Shaping a nanobody against a Burkholderiales TNT domain

The surface this nanobody covers, on a TNT domain-containing protein from Burkholderiales, is made of loops, a short helix and the edge of a strand. An interface score on predicted structures underlies every effect described here, so shapes and outcomes alike are computed rather than measured.

Target: MAHCRNDPYAEERKAAEAAGWKKPDGSVWWPPNRGFQGDPVATELQPGQQLDRYGSERGTFMATAGTPYTDRALAPGTDKIALLNNYEVAKAITVKAGPAIPWFGEQGLGTQFETEKSVGELVATGCLLRK

Starting nanobody: QVQLVESGGGLVQAGGSLRLSCAASGITVYDYGMGWYRQAPGKERELVAGIRRRSDSTYYADSVKGRFTISRDNAKNTVYLQMNSLKPEDTAVYYCAALDEDEGYFKYWGQGTQVTVSS

The predicted pose of the binder on its target:
Amino acid sequence: MAHCRNDPYAEERKAAEAAGWKKPDGSVWWPPNRGFQGDPVATELQPGQQLDRYGSERGTFMATAGTPYTDRALAPGTDKIALLNNYEVAKAITVKAGPAIPWFGEQGLGTQFETEKSVGELVATGCLLRK
Amino acid sequence: QVQLVESGGGLVQAGGSLRLSCAASGITVYDYGMGWYRQAPGKERELVAGIRRRSDSTYYADSVKGRFTISRDNAKNTVYLQMNSLKPEDTAVYYCAALDEDEGYFKYWGQGTQVTVSS
Repeated sequence: MAHCRNDPYAEERKAAEAAGWKKPDGSVWWPPNRGFQGDPVATELQPGQQLDRYGSERGTFMATAGTPYTDRALAPGTDKIALLNNYEVAKAITVKAGPAIPWFGEQGLGTQFETEKSVGELVATGCLLRK
Repeated sequence: QVQLVESGGGLVQAGGSLRLSCAASGITVYDYGMGWYRQAPGKERELVAGIRRRSDSTYYADSVKGRFTISRDNAKNTVYLQMNSLKPEDTAVYYCAALDEDEGYFKYWGQGTQVTVSS
């Protein structure tokens, strides 16, 4: 029995784009699968790696520092209002890594990292350093 | 639940002024990044002004710099957009939105208020 594994989100993205990235109730139509294009892979981030994040330390998603906003496929306008927070890995951290789903008319496919603990918890335990 | 309710839109002559209000309930506007978006017919929604949470730090789109001012009244739990020197190209539905910093997106939206600028 064979399974197709190309872009399982293409039909939803097409529908969301046709709807102007809005659901019928007017709320934003967000990408599925926590924003991952396909299945993320367990990856170990090494000490010295530079990461950044738009948004608070209560979140669990980061990118390689300097990743262009369009490659992150984040919601429109976030980069204008949220602070961009910078971090350095101090102790190896296991994360899930994978490309961001193209969404909001943006290219996506930039690598995103999902941590198990919040960014704030990783800072508190010395795994990440605020820059 | 969270509600954002815009008011103050209307018809105005070019060169005129309007002040939009966004009354919030269910959140404290000081604790959220707040933005004003606009959408003209056939165009994508555009962030025109924003103010960061717990801060006086603001953002303005180039097309409105020097003409629009976003402000916050914490006692009234209300965000304002003062729009001066209005031009016909400012005609749009204006939306108030609140940024969920934990999730990194504008989660809460108002219903919109129409601004029409006649020449």

Numbering runs sequentially along each chain, not by an antibody scheme. Each round mutates the template, the best binder so far.

Problem. In the binder's CDR3, Gly104 hydrogen-bonds through its backbone to target Thr78, and Tyr105 rests on target Trp30. What does G104N/Y105L do?

Solution. Predicted affinity is about the same, and the template stays. Asn104 lies against target Tyr54 and Thr78 and bonds to the Tyr54 backbone, while Leu105 still meets Trp30. Gains and losses may cancel.

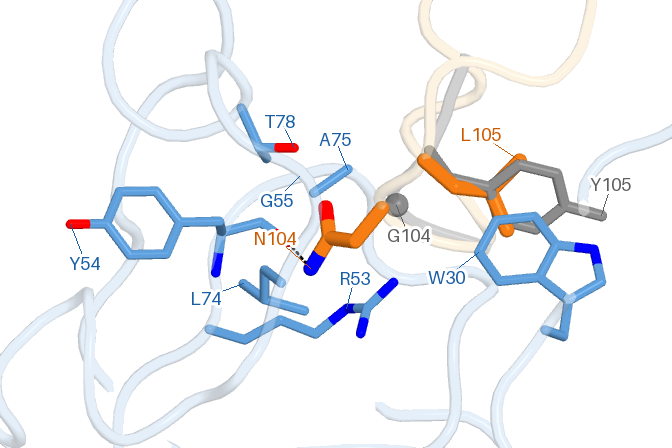
G104N/Y105L near target Trp30, Tyr54 and Thr78, with old side chains gray, new ones orange and target residues blue. Here and below, any dashes link polar atoms that lie close in one sampled model; the description keeps to bonds found in a majority of the models.

Problem. Asp102 in CDR3 forms a salt bridge with target Arg58 and hydrogen-bonds to target Ser56 and, through its backbone, Arg53. How does the longer acid of D102E fare?

Solution. The variant is predicted to bind more weakly and is dropped. Its placement is uncertain, so the contacts offer no explanation.

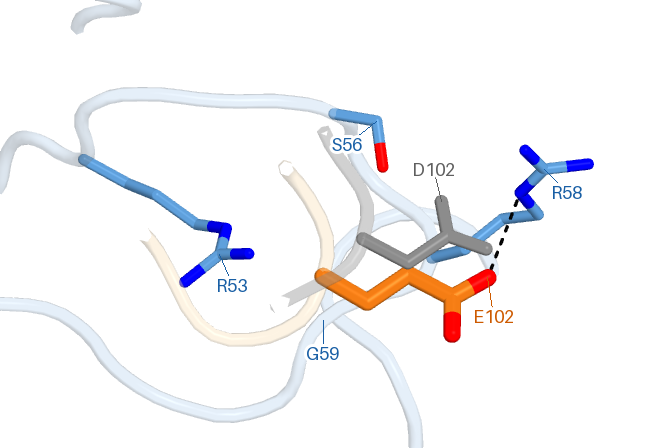
D102E beside target Arg53, Ser56 and Arg58.

Problem. Tyr59 in CDR2 lies against target Lys80. What follows from Y59L?

Solution. Predicted affinity falls, with no reliable pose. A flat ring may cover the lysine's hydrocarbon stem better than branched leucine can.

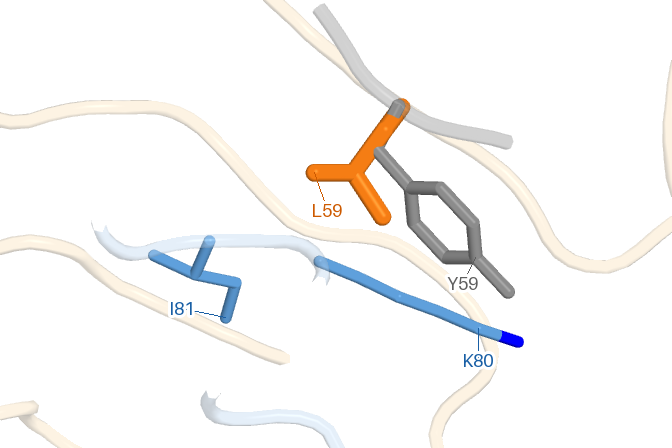
Y59L with target Lys80 and Ile81.

Problem. Gly33 in CDR1 only grazes target Ile81, while Asp102 pairs with target Arg58. What about G33T/D102N?

Solution. The pair is predicted to destabilize the complex, and its geometry is unresolved. Either added bulk at 33 or lost charge at 102 could be responsible.

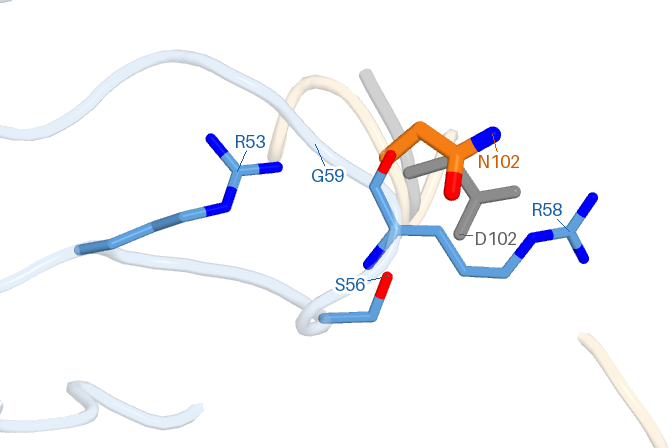
D102N near target Arg53, Ser56 and Arg58.

Problem. Phe106 in CDR3 sits against target Gly77 and Ile81. What does the hydroxyl of F106Y change?

Solution. This binder is predicted to bind more weakly and has no dependable pose. A polar tip may suit this nonpolar spot poorly.

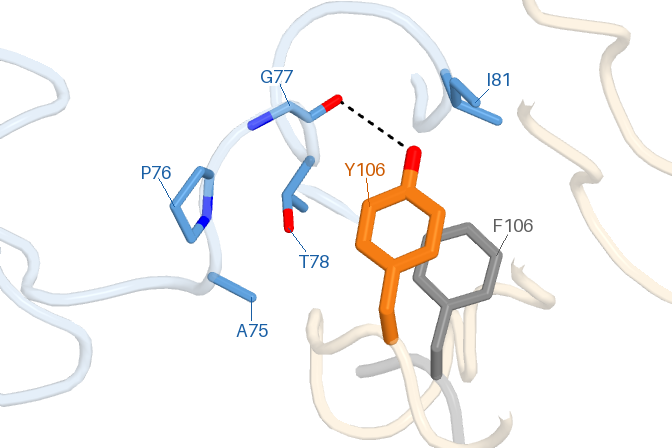
F106Y by target Gly77 and Ile81.

Problem. Binder Gly33 has no side chain and just brushes target Ile81. What happens with G33R?

Solution. Predicted affinity drops, and the docking is uncertain. There may be too little room for a long, charged residue.

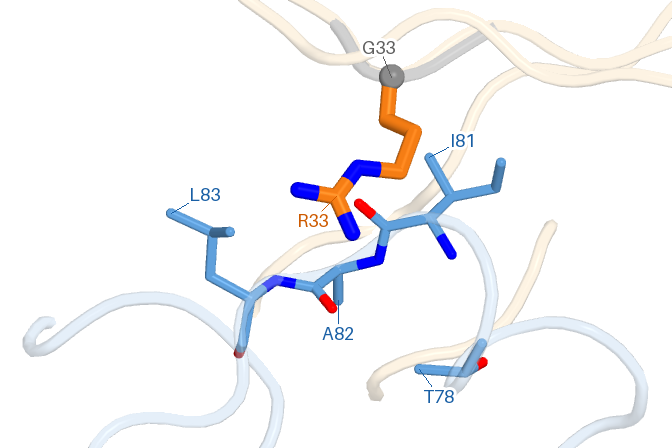
G33R, overlaid on the template's pose, near target Ile81, Ala82 and Leu83.

Problem. G33R/Y105M alters both the glycine near target Ile81 and the tyrosine on target Trp30. What is the result?

Solution. Weaker binding is predicted, again without a settled pose. Arg33 was unfavorable alone, so little can be learned about the methionine.

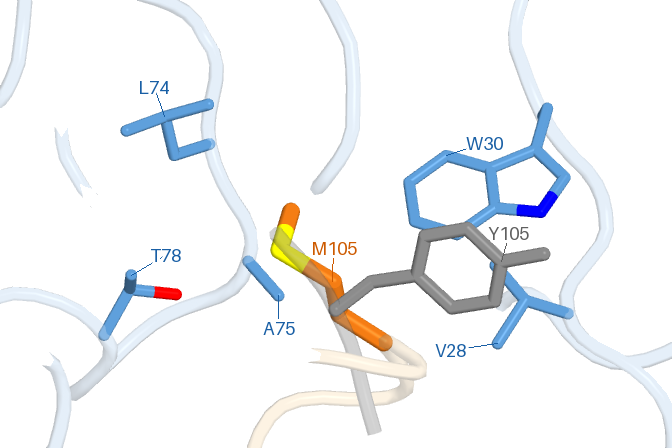
Y105M with target Val28 and Trp30.

Problem. In CDR3, Leu99 touches target Ile81 and Ala82, and Phe106 touches target Gly77 and Ile81. How does L99Y/F106V fare, with one side chain growing and the other shrinking?

Solution. It is predicted to destabilize the complex, and no trustworthy arrangement emerges. Either mutation might spoil the fit around target Ile81.

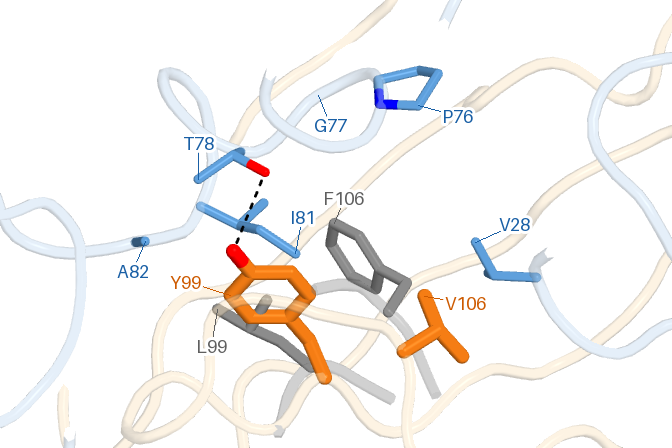
L99Y/F106V around target Gly77, Ile81 and Ala82.

Problem. Arg52 in CDR2 bonds to the backbone of target Ile81 and leans on Ile81 and Leu83, while binder Tyr105 meets target Trp30. What does R52N/Y105F do?

Solution. Predicted affinity falls and the pose is in doubt. Asparagine may lack arginine's reach, though its effect cannot be separated from that of Phe105.

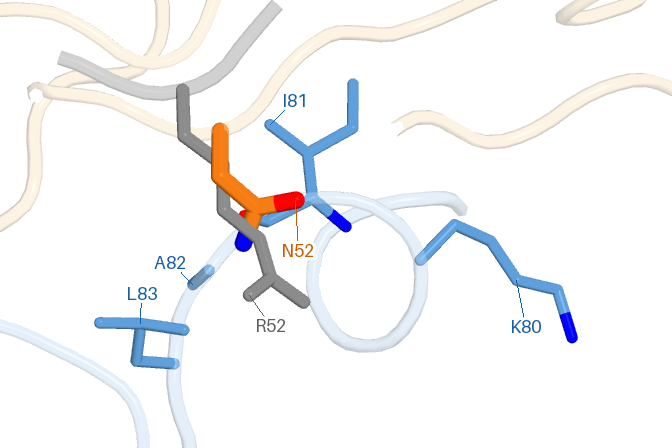
R52N near target Ile81 and Leu83.

Problem. Y59R replaces the ring against target Lys80 with a long, basic side chain. What follows?

Solution. The variant is predicted to bind more weakly, with uncertain placement. It gives up the ring and may also repel the lysine.

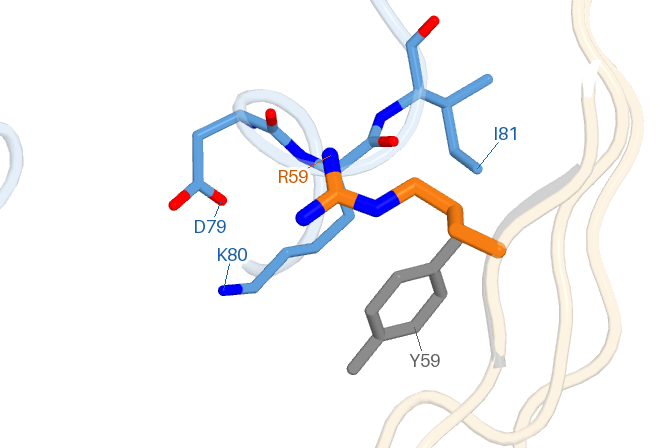
Y59R, overlaid on the template's pose, with target Asp79 and Lys80.

Problem. Binder Gly33 and Tyr59 adjoin target Ile81 and Lys80, respectively. What comes of G33K/Y59L?

Solution. Predicted affinity declines, and the complex cannot be modelled with confidence. Leu59 already gave a loss alone, so the lysine's share is unknown. The starting nanobody remains the template.

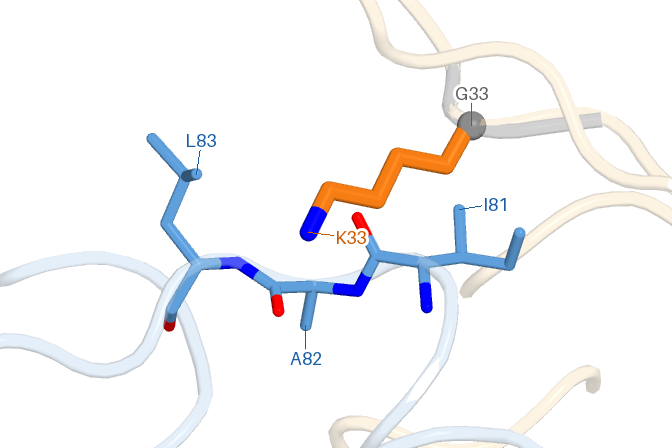
G33K, overlaid on the template's pose, near target Ile81 and Ala82.

Problem. Binder Gly104 offers target Thr78 only a backbone hydrogen bond. What does G104Q do?

Solution. This variant is predicted to bind far more tightly and becomes the template. Gln104 keeps the Thr78 bond, lies against target Arg53 and Leu74, and bonds to the backbone of target Tyr54. Binder Leu99 now also touches target Thr78, and binder Glu101 touches target Gly55 and Ser56. Glutamine seems long enough to reach across the site while its backbone stays anchored. The shorter asparagine, tried alongside Y105L, made neither the Arg53 and Leu74 contacts nor the Thr78 bond.

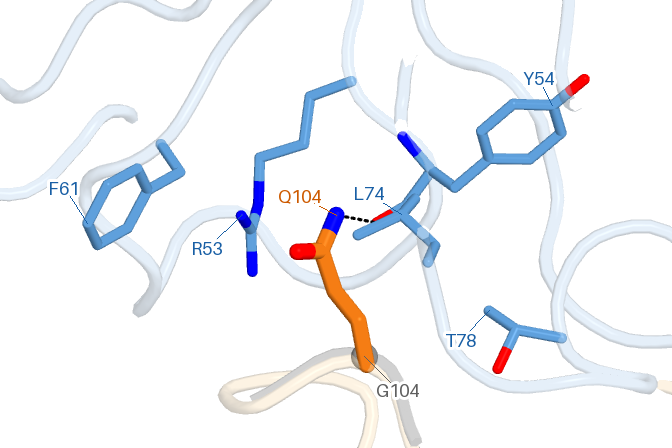
G104Q among target Arg53, Tyr54, Leu74 and Thr78.

Problem. With Gln104 in place, binder Asp102 still engages target Arg53, Ser56 and Arg58. How does D102E fare here?

Solution. Predicted affinity is essentially unchanged, so Asp102 stays. Glu102 keeps the Arg58 salt bridge and the Arg53 bond but loses the bond to Ser56, and binder Glu101 rearranges its own bonding to that serine. Since the same mutation was unfavorable earlier, Gln104 may steady the loop enough to absorb it.

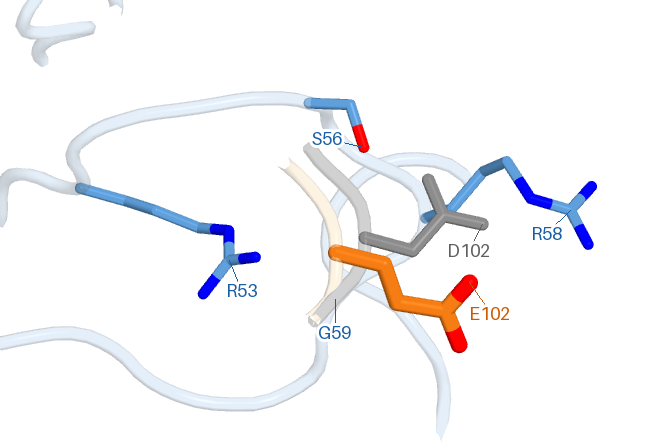
D102E with target Arg53, Ser56 and Arg58.

Problem. Glu103 in CDR3 has no steady partner, and binder Tyr105 rests on target Trp30. What does E103V/Y105T do?

Solution. The pair is predicted to stabilize the complex and is carried forward. Val103 and Thr105 both touch target Trp30, and binder Glu101 shifts its bonding to target Ser56. Compact, branched side chains plausibly fit well around the indole, but neither mutation can be credited alone.

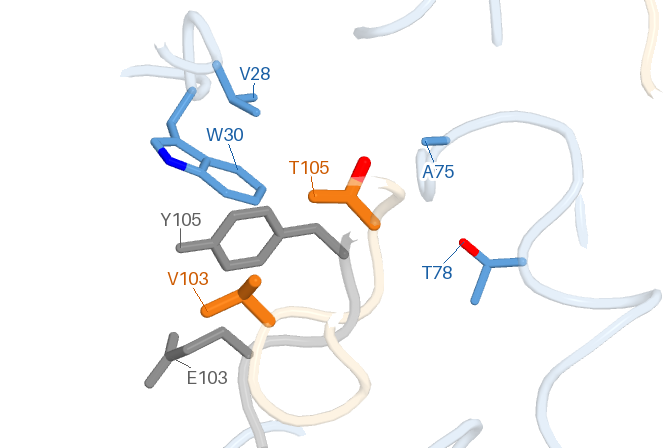
E103V/Y105T near target Val28 and Trp30.

Problem. Binder Val103 now sits against target Trp30. What does the extra carbon of V103L bring?

Solution. Predicted affinity falls, and valine stays. Leu103 still reaches Trp30, but binder Glu101 loses a hydrogen bond to the backbone of target Ser56. The larger residue may nudge the loop out of position.

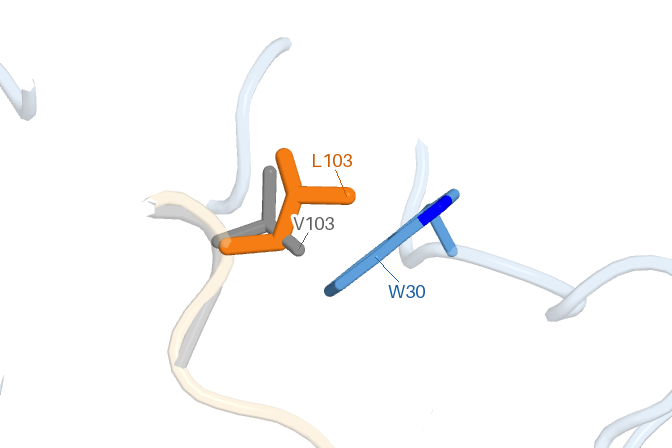
V103L beside target Trp30.

Problem. In this template, binder Gln104 hydrogen-bonds to target Arg53, Tyr54 and Thr78 and touches Leu74, while Lys107 in CDR3 skims target Val28. What about Q104D/K107F?

Solution. The variant is predicted to bind much more weakly and is set aside. Asp104 forms a salt bridge with target Arg53 and touches target Phe61, and Phe107 meets target Ala75. However, the links to Tyr54, Leu74 and Thr78 vanish, binder Asp102 loses its bond to target Arg53, and binder Val103 leaves target Trp30. A new salt bridge apparently cannot repay that disruption, whichever mutation causes it.

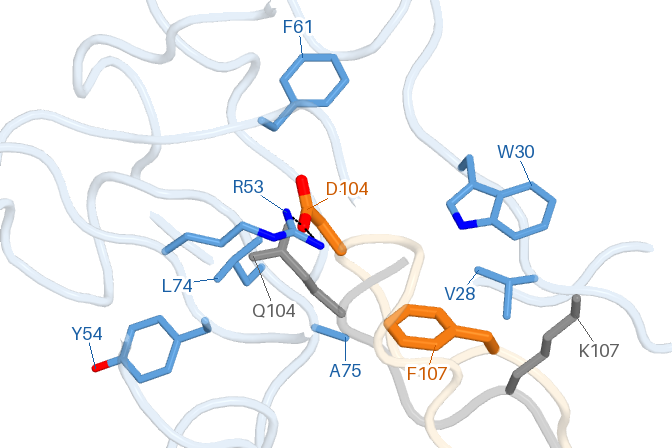
Q104D/K107F with target Val28, Arg53, Phe61 and Ala75.

Problem. Gly50 in CDR2 lies at the edge of target Ile81, and binder Leu99 contacts target Thr78, Ile81 and Ala82. What follows from G50P/L99I?

Solution. Predicted affinity falls steeply, leaving no credible pose. Proline could distort the binder's backbone, or isoleucine's earlier branch could upset the packing; the two are not separated.

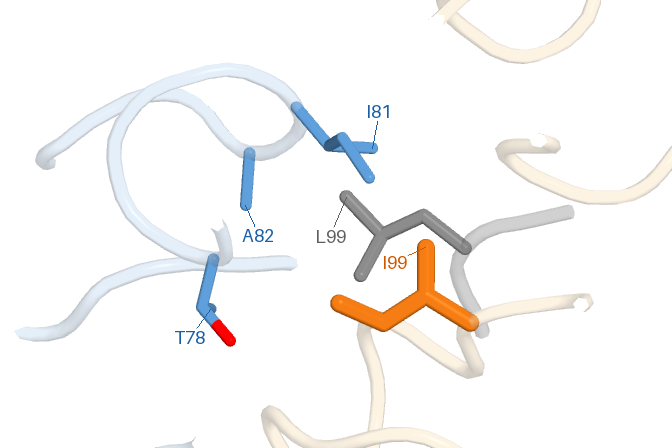
L99I near target Thr78, Ile81 and Ala82.

Problem. Binder Tyr59 still lies against target Lys80. What does the small, polar residue of Y59S do?

Solution. It is predicted to destabilize the complex greatly. Ser59 hydrogen-bonds to the Lys80 backbone but no longer covers that residue. As leucine and arginine also fared worse, the broad ring is probably what matters.

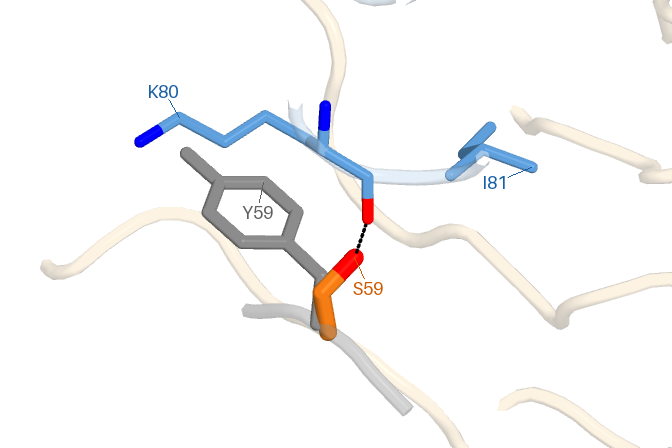
Y59S with target Lys80 and Ile81.

The best design overall is E103V/G104Q/Y105T, which has a confidently modelled interface and is predicted to bind far more tightly than the starting nanobody.

Final nanobody: QVQLVESGGGLVQAGGSLRLSCAASGITVYDYGMGWYRQAPGKERELVAGIRRRSDSTYYADSVKGRFTISRDNAKNTVYLQMNSLKPEDTAVYYCAALDEDVQTFKYWGQGTQVTVSS

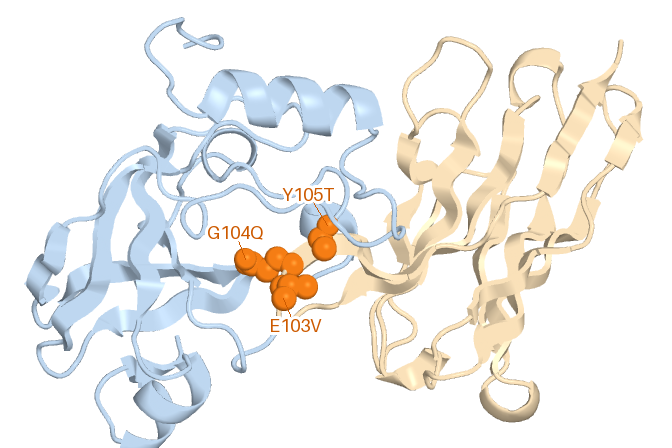
The final complex, with the target pale blue, the binder pale orange and the side chains that differ from the start as orange spheres.

What, then, does this target want? The predictions favor close cover around target Ile81, supplied by the binder's Leu47, Arg52, Leu99 and Phe106, with Tyr59 against neighboring target Lys80. Binder Tyr37, never varied, adds a bond to the backbone of target Pro76. The evidence is most direct for keeping tyrosine at 59 and phenylalanine at 106, since positions 52 and 99 changed only in pairs.

Along CDR3, the predictions favor a long, neutral amide at 104, the clearest single gain, spanning target Arg53, Tyr54, Leu74 and Thr78. They also favor an acid at 102 facing target Arg58, preferably aspartate, the existing Glu101 against target Ser56, and compact valine and threonine at 103 and 105 beside target Trp30.

They argue against arginine at 33, where no replacement for glycine appears in an improved design, and against a hydroxyl on the ring at 106 or leucine at 103. They also caution against trading a well-fitted set of contacts for a lone salt bridge or hydrogen bond.